# Designing an antibody Fv against a Rhodomicrobium helix-turn-helix domain

The site on this Rhodomicrobium helix-turn-helix protein poses a mixed chemical problem: small hydrophobic side chains lie among charged residues and exposed loop backbone. A binder has to cover the former without stranding the polar groups. All structures and binding outcomes here were computed, and none was measured.

Target: MPDKSLSSETSPAEPPKRKRALPVLAKKRAPDSQPEREIFARNLRKSRIDAGLSQRELAAVTGIAQAHISELENAMHNVCIDTMVKLAQAMRKPLFQMFQP

Starting Fv: VH: EVQLQQSGAELVRPGALVKLSCKASGFTSTSDFIHWVKQRPEQGLELIGWILLVGDYAIYDPKFQDKASITADTSSNTAYLQLSSLTSEDTAVYYCAREDPYLGSYWGQGTTLTVSS VL: DIKMTQSPSSMSASLGESVTITCKASRDISKSLSWYQQKPWKSPKTLIYYADNLQDGVPSRFSGSGSGQDYSLTISSLESDDTATYYCLQLLRSPLTFGSGTKLELK

Folding the sequences together gives this model.
């Protein structure tokens, strides 16, 4: 299981002595908040539940990881149009309806 | 022109396995929802199951879960229906249909399967 | 499972008459419903999709309507070519379910 990921580090992070001034600000960042992302997230969850699909079933049908579907339903991640199309198709819904408030 | 071309009629014995095909052509989109439908002469239309052509996972009506296997080959735009342990109850016409939420749906010509007993 | 109750199961009507066929879903299906025509020995042909959209190539005398649980197909001026069996299909939730069909015959 290694290791490729951690070394950045080295230390990265090796920065000088005053490393802490900026990390506090970064920890407080909210996710990017586009209204369309939140509208899509809400409609995705509603449409999936209306279709009687679990997140796992939607993942299996579309080939999209279940964790990614969960993140999209919580507006925690960007989504490309091809992914939006696959999700809408699995629920037999025109894509434009996923953006209705 | 948009077409769904299904494989030819099959005459098979009980207990056999058969694989029917449905090739889509004339479509510009590869993101197709394909479903399979069974029709016996005295009965209406019954859904067997469906698949997205780009996906690896089919969803079935429960009464066909142990009878049917639906797969797809995206490179050839072809969906397949495999039926196993055939009996006289499987004698029917089998249709494939492509559904599009913006353009409606298109149906194949049907494949007649006869299980002789 | 969503049950589709289609009525009538059969009907006879005269040329030029207007007829209506109904499908009632056991729960709200949000217009996720299509109508099909099937003539003897032929594959089904789509008439209406998403409750009220006319499929390309279908005559405008066919129309669909409805929302929630209640949907209708209307043929506003029957022609002899309309002798067929008509089916609805709900497409909201698996298993996708057909109505039992309506056989339309001309007098």

Numbering is sequential along each chain. Binder residues carry VH or VL, and unprefixed residues belong to the target. The parent is the best design at the time of each trial.

## 1. VL Arg93→His

VL Arg93 hydrogen-bonded to the Ile49 and Asp50 backbone and packed against Ala51 and Gly52. The variant was predicted to bind more weakly than the parent. It gave no reliable pose, but histidine probably lacked the reach to replace those bonds.

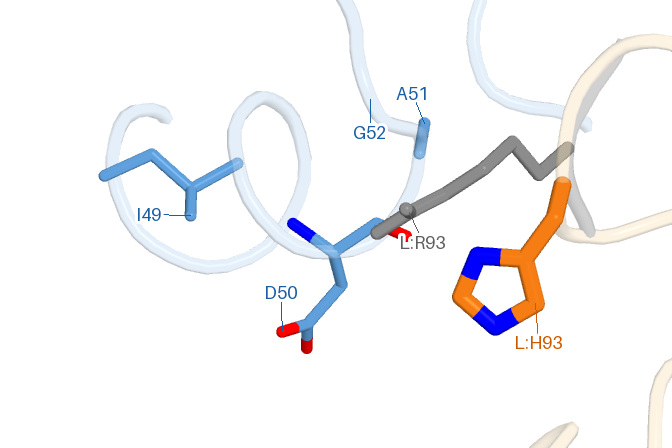
VL Arg93→His overlaid on the parent's pose near Ile49 to Gly52, with the old side chain gray, the new orange and target residues blue. In every panel, a dashed line is a polar contact in that particular model; the description keeps to bonds found in a majority of the models.

## 2. VH Ser31→Gly

VH Ser31 made a backbone hydrogen bond to Gln89. The substitution left predicted binding essentially as it was, and the parent stayed. Glycine kept the bond, which evidently needed no serine side chain.

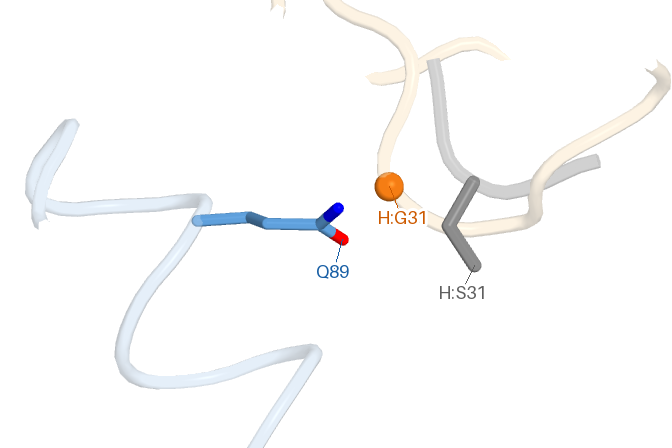
VH Ser31→Gly beside Gln89.

## 3. VH Leu52→Phe + VL Ser94→Asn

VH Leu52 packed against Val61, Thr62 and Ala90, while VL Ser94 grazed Ala51. The pair bound better in the model and was carried forward. VH Phe52 extended the packing to Lys86 and Gln89, VL Asn94 hydrogen-bonded to the Ala51 backbone, and VH His35 gained a bond to Arg92. Broader coverage and added polar pairing could both have helped; this trial did not separate them.

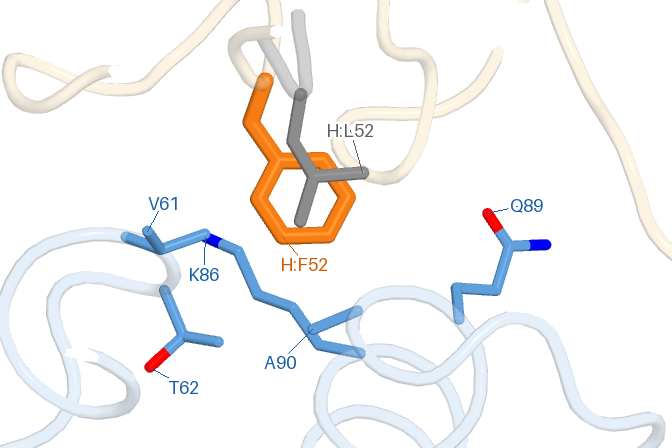
VH Leu52→Phe among Val61, Thr62, Lys86, Gln89 and Ala90.

## 4. VH Phe33→His

VH Phe33 lay against Gln89 and Arg92. The computed call was improved binding, making this the new parent. Histidine packed against Ala90 and Arg92 and hydrogen-bonded to the Ala90 backbone, while VH Glu99 gained a salt bridge to Arg92. A ring able to hydrogen-bond apparently suited this polar edge.

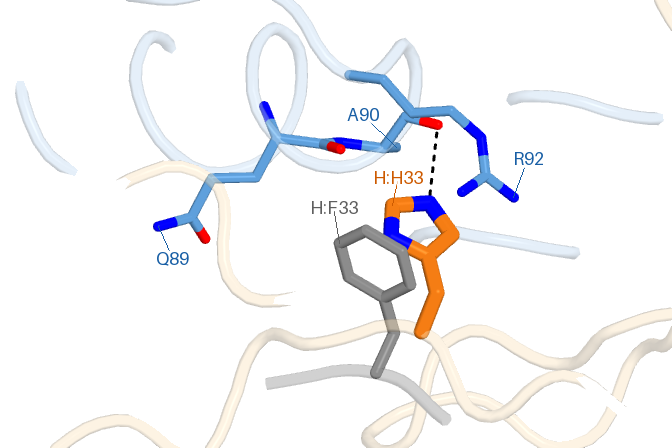
VH Phe33→His near Gln89, Ala90 and Arg92.

## 5. VH Gly55→Arg

VH Gly55 only brushed Val61. With arginine, the binder ranked far below the parent in predicted binding. The new residue reached Val61, Thr62 and Gly63 and bonded to the Thr62 backbone, but VH Phe52 lost Gln89 and Ala90. The added contacts seemed to displace more valuable ones.

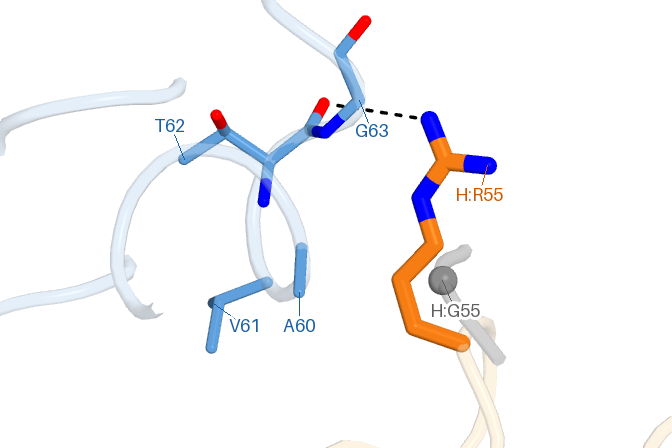
VH Gly55→Arg beside Ala60 to Gly63.

## 6. VH Gly55→Ala

The same glycine, at the edge of Val61, received just a methyl group. Much weaker binding was predicted. Alanine packed against Val61, but VH Phe52 lost Ala90 and VH His33 lost its bond there. The loop may need glycine's backbone freedom, or lack room for any side chain.

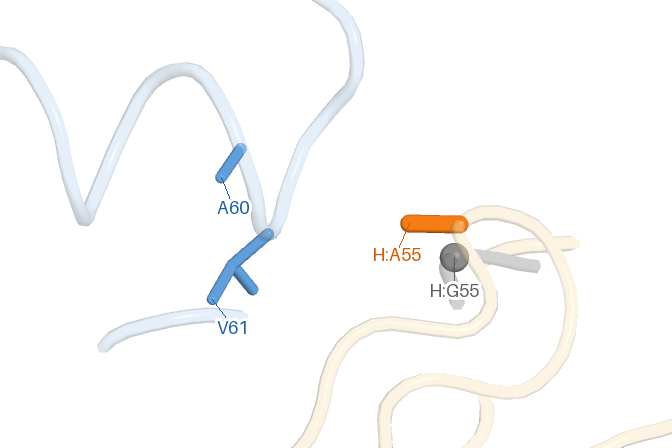
VH Gly55→Ala near Ala60 and Val61, with the parent overlaid on the new pose.

## 7. VH Ser31→Gly

In the current parent, VH Ser31 made only marginal contact with Gln89. Removing its side chain again left modelled binding about the same, and the substitution was not kept. Glycine was equally peripheral, suggesting that serine contributed little.

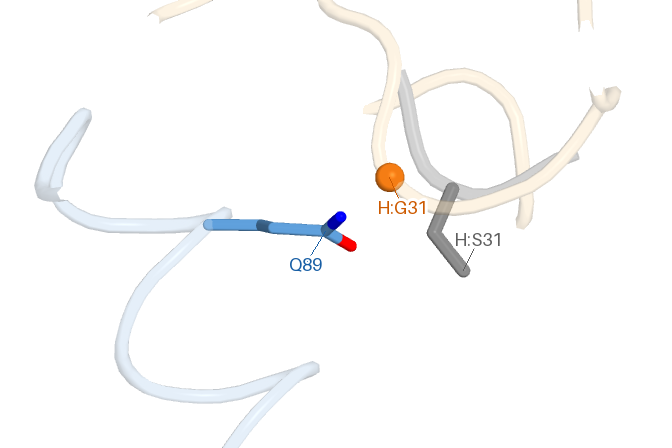
VH Ser31→Gly next to Gln89.

## 8. VH Tyr57→Asn

VH Tyr57 covered Ala60 and Val61. The variant bound worse in the model. Asparagine kept Ala60 and added a backbone-to-backbone bond with it, but lost Val61. The bond probably could not repay the lost hydrophobic cover.

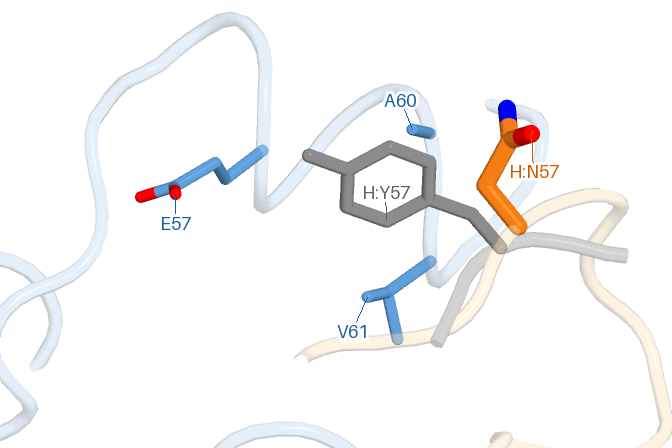
VH Tyr57→Asn near Glu57, Ala60 and Val61.

## 9. VH His33→Asp

VH His33 bonded to the Ala90 backbone and packed against Ala90 and Arg92. The computed verdict was sharply weakened binding. Aspartate held no stable contact, and the VH Glu99 salt bridge disappeared. Despite the nearby arginine, a short carboxylate seemed a poor replacement for a ring that could pack and donate a hydrogen bond.

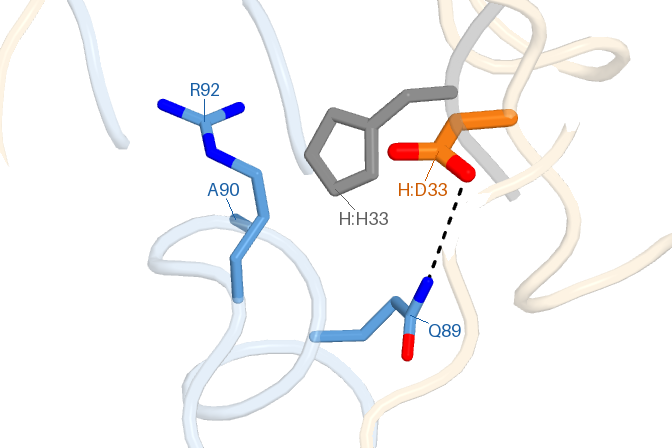
VH His33→Asp near Gln89, Ala90 and Arg92.

## 10. VL Leu92→Glu

VL Leu92 lightly touched Asp50 and Ala51. With glutamate, the binder was predicted to fall below the parent. It formed a salt bridge to Lys93 but sat close to Asp50, and VH Glu99 lost its bridge to Arg92. Like-charge repulsion plausibly outweighed the new pairing.

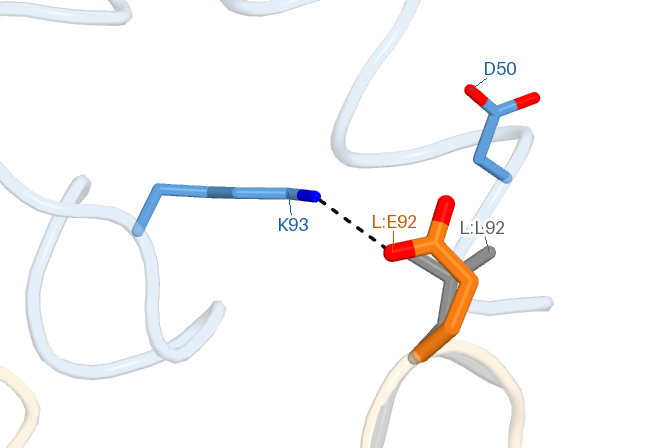
VL Leu92→Glu with Asp50 and Lys93.

## 11. VL Asn94→Ser

VL Asn94 hydrogen-bonded to the Ala51 backbone. The reversion was expected to bind more weakly. Serine lost that bonding, and VH Ile59 slipped off Leu53 and Val61. This isolated a contribution from asparagine, probably as an anchor on the target loop.

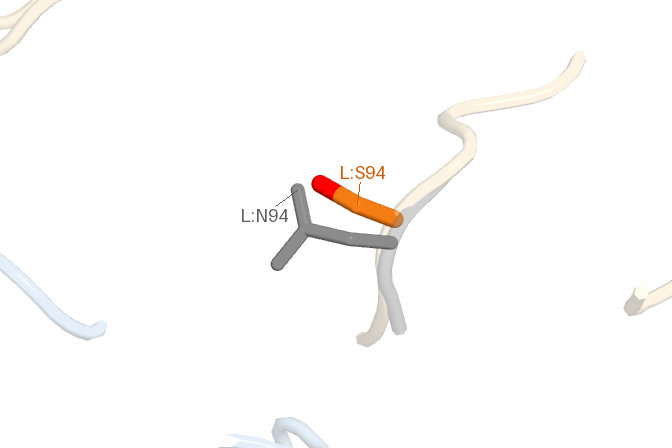
VL Asn94→Ser, with the parent overlaid on the new pose and no target residue close enough to draw.

## 12. VH Ser29→Gly + VH Gly55→Phe

VH Ser29 skimmed Gln89, as VH Gly55 did Val61. Together the substitutions greatly reduced predicted binding. VH Gly29 made no lasting contact. VH Phe55 packed against Val61 and Thr62, but VH Trp50 and VH Ile59 lost Val61. Earlier trials made position 55 the likelier cause, though neither substitution was tested alone.

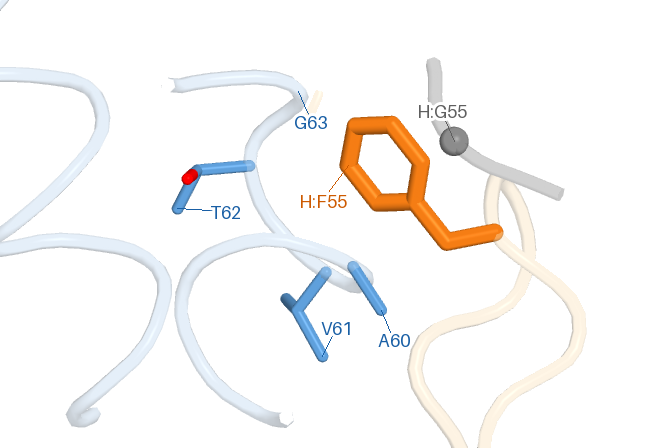
VH Gly55→Phe beside Ala60 to Gly63.

## 13. VH Phe52→Tyr + VL Tyr50→Leu

VH Phe52 spanned Val61, Thr62, Gln89 and Ala90; VL Tyr50 bonded to the Arg92 backbone and packed against Pro94. The pair bound far worse in the model. VH Tyr52 retained only Val61, and VL Leu50 only Pro94. Either a poorly accommodated hydroxyl on VH or the lost bond on VL could have been responsible.

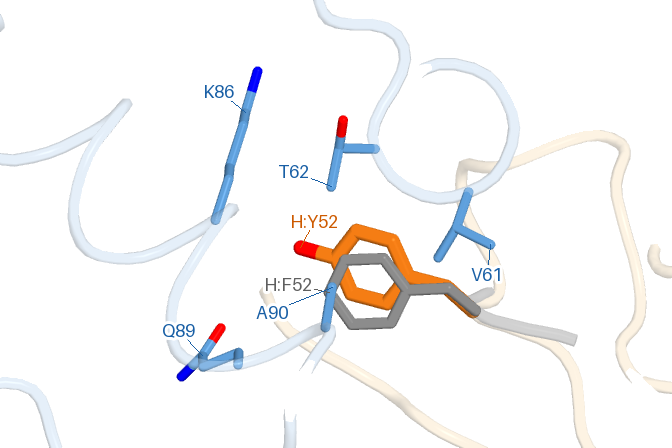
VH Phe52→Tyr among Val61, Thr62, Lys86, Gln89 and Ala90.

## 14. VH Phe52→Trp

The phenylalanine spanning Val61, Thr62, Gln89 and Ala90 was enlarged. The computed result was much weaker binding. Tryptophan kept those contacts and added Lys86, but VH His33 lost Ala90 and VH Trp50 lost Val61. The larger ring probably crowded out its neighbours.

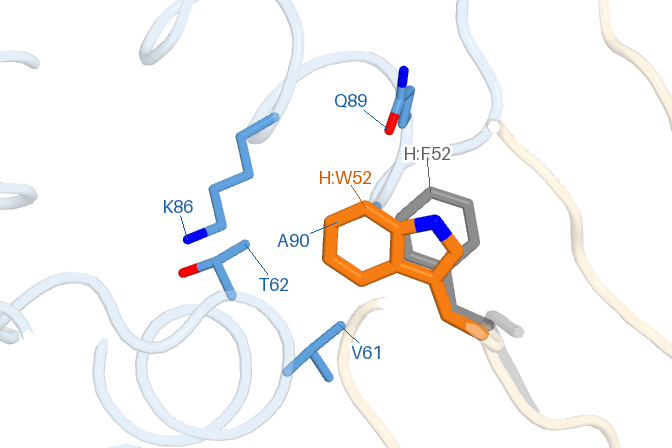
VH Phe52→Trp near Val61, Thr62, Lys86, Gln89 and Ala90, with the parent overlaid on the new pose.

## 15. VL Arg93→Ser

VL Arg93 bonded to the backbone of both Ile49 and Asp50. With serine, the binder ranked below the parent in predicted binding. Only the Asp50 bond survived. As with histidine, a shorter side chain seemed unable to replace arginine's reach and multiple donors.

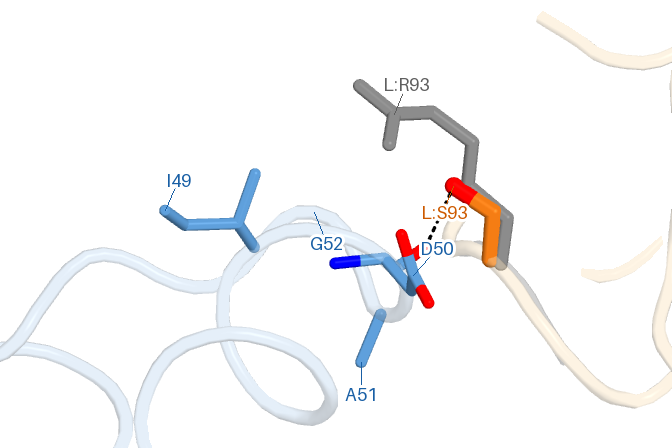
VL Arg93→Ser near Ile49 to Gly52.

## 16. VL Asn94→Met

VL Asn94 held the Ala51 backbone through hydrogen bonds. The variant was expected to bind far more weakly. Methionine scarcely met Ala51, and VH His35 lost its bond to Arg92. With serine also falling short, the position appeared to need the amide's particular geometry and polarity.

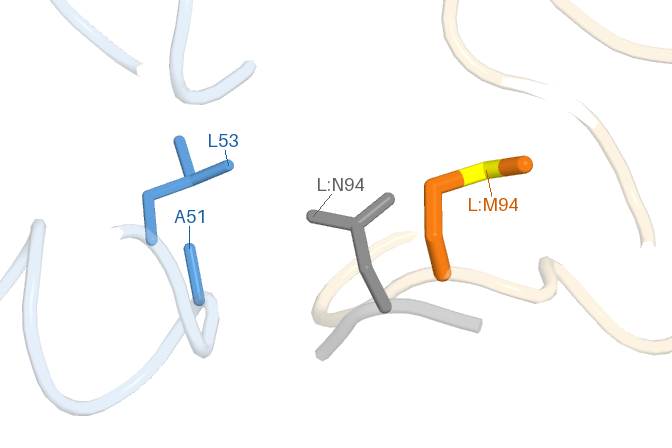
VL Asn94→Met near Ala51 and Leu53.

## 17. VH Ser31→Leu

VH Ser31 sat at the fringe of Gln89. Leucine raised predicted binding and was carried forward. It packed against Lys86 and Gln89 and made a backbone bond to Gln89, probably covering side-chain carbons that serine and glycine left exposed. The VH Glu99 salt bridge was lost, so the gain did not depend on it.

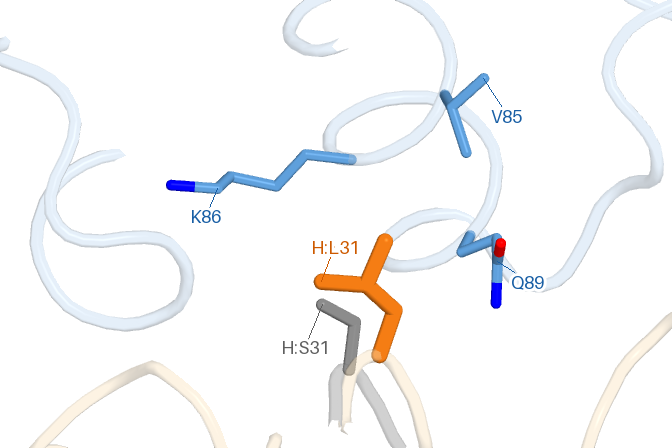
VH Ser31→Leu near Val85, Lys86 and Gln89.

## 18. VH Phe52→Arg + VL Tyr50→Thr

VH Phe52 covered Val61, Thr62, Gln89 and Ala90, while VL Tyr50 now packed against and bonded to Gln97. The pair bound far worse in the model. VH Arg52 bonded to the Val61 backbone but packed only against Ala90, and VL Thr50 made no persistent contact. Losing either aromatic ring could have contributed.

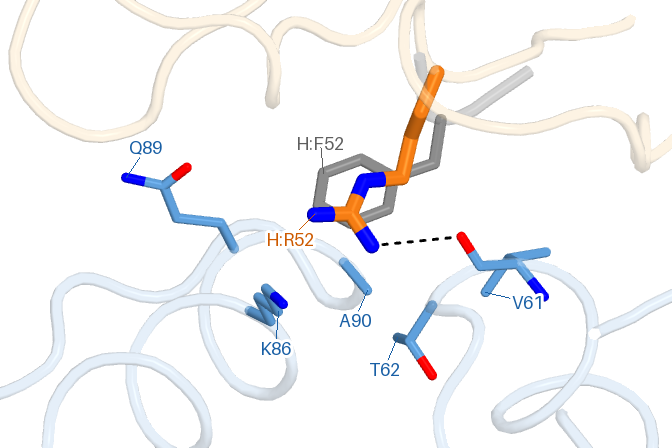
VH Phe52→Arg among Val61, Thr62, Lys86, Gln89 and Ala90.

## What the predictions favor

The best design came from trial 17 and carried VH Ser31→Leu + VH Phe33→His + VH Leu52→Phe + VL Ser94→Asn. It had a confidently modelled interface and far better predicted binding than the start.

Final Fv: VH: EVQLQQSGAELVRPGALVKLSCKASGFTSTLDHIHWVKQRPEQGLELIGWIFLVGDYAIYDPKFQDKASITADTSSNTAYLQLSSLTSEDTAVYYCAREDPYLGSYWGQGTTLTVSS VL: DIKMTQSPSSMSASLGESVTITCKASRDISKSLSWYQQKPWKSPKTLIYYADNLQDGVPSRFSGSGSGQDYSLTISSLESDDTATYYCLQLLRNPLTFGSGTKLELK

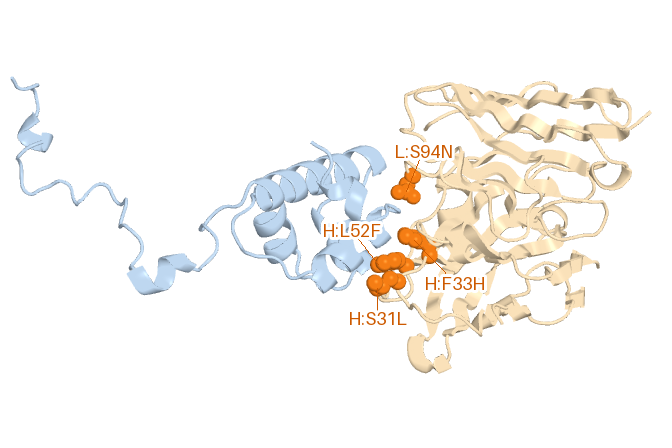
The final complex, with the target pale blue, the binder pale orange and side chains that differ from the start as orange spheres.

The predictions favored closely fitted hydrophobic cover on the helices: VH Phe52 across Val61, Thr62, Gln89 and Ala90, VH Tyr57 over Ala60 and Val61, and VH Leu31 against Lys86 and Gln89. Exposed backbone called for hydrogen-bonding partners: VH His33 at Ala90, VL Arg93 at Ile49 and Asp50, and VL Asn94 at Ala51.

VH Trp50 and VH Ile59 also covered Val61, while VH His35, VH Pro101, VH Tyr102 and VL Leu91 engaged Arg92 to Leu95, though none was varied. VL Tyr50 met Gln97 but was changed only in pairs.

The predictions disfavored replacing VH Gly55, enlarging VH Phe52 to tryptophan, shortening VL Arg93, and placing acids at VH 33 or VL 92. New contacts tended not to pay when they disturbed the packing around Val61 and Ala90.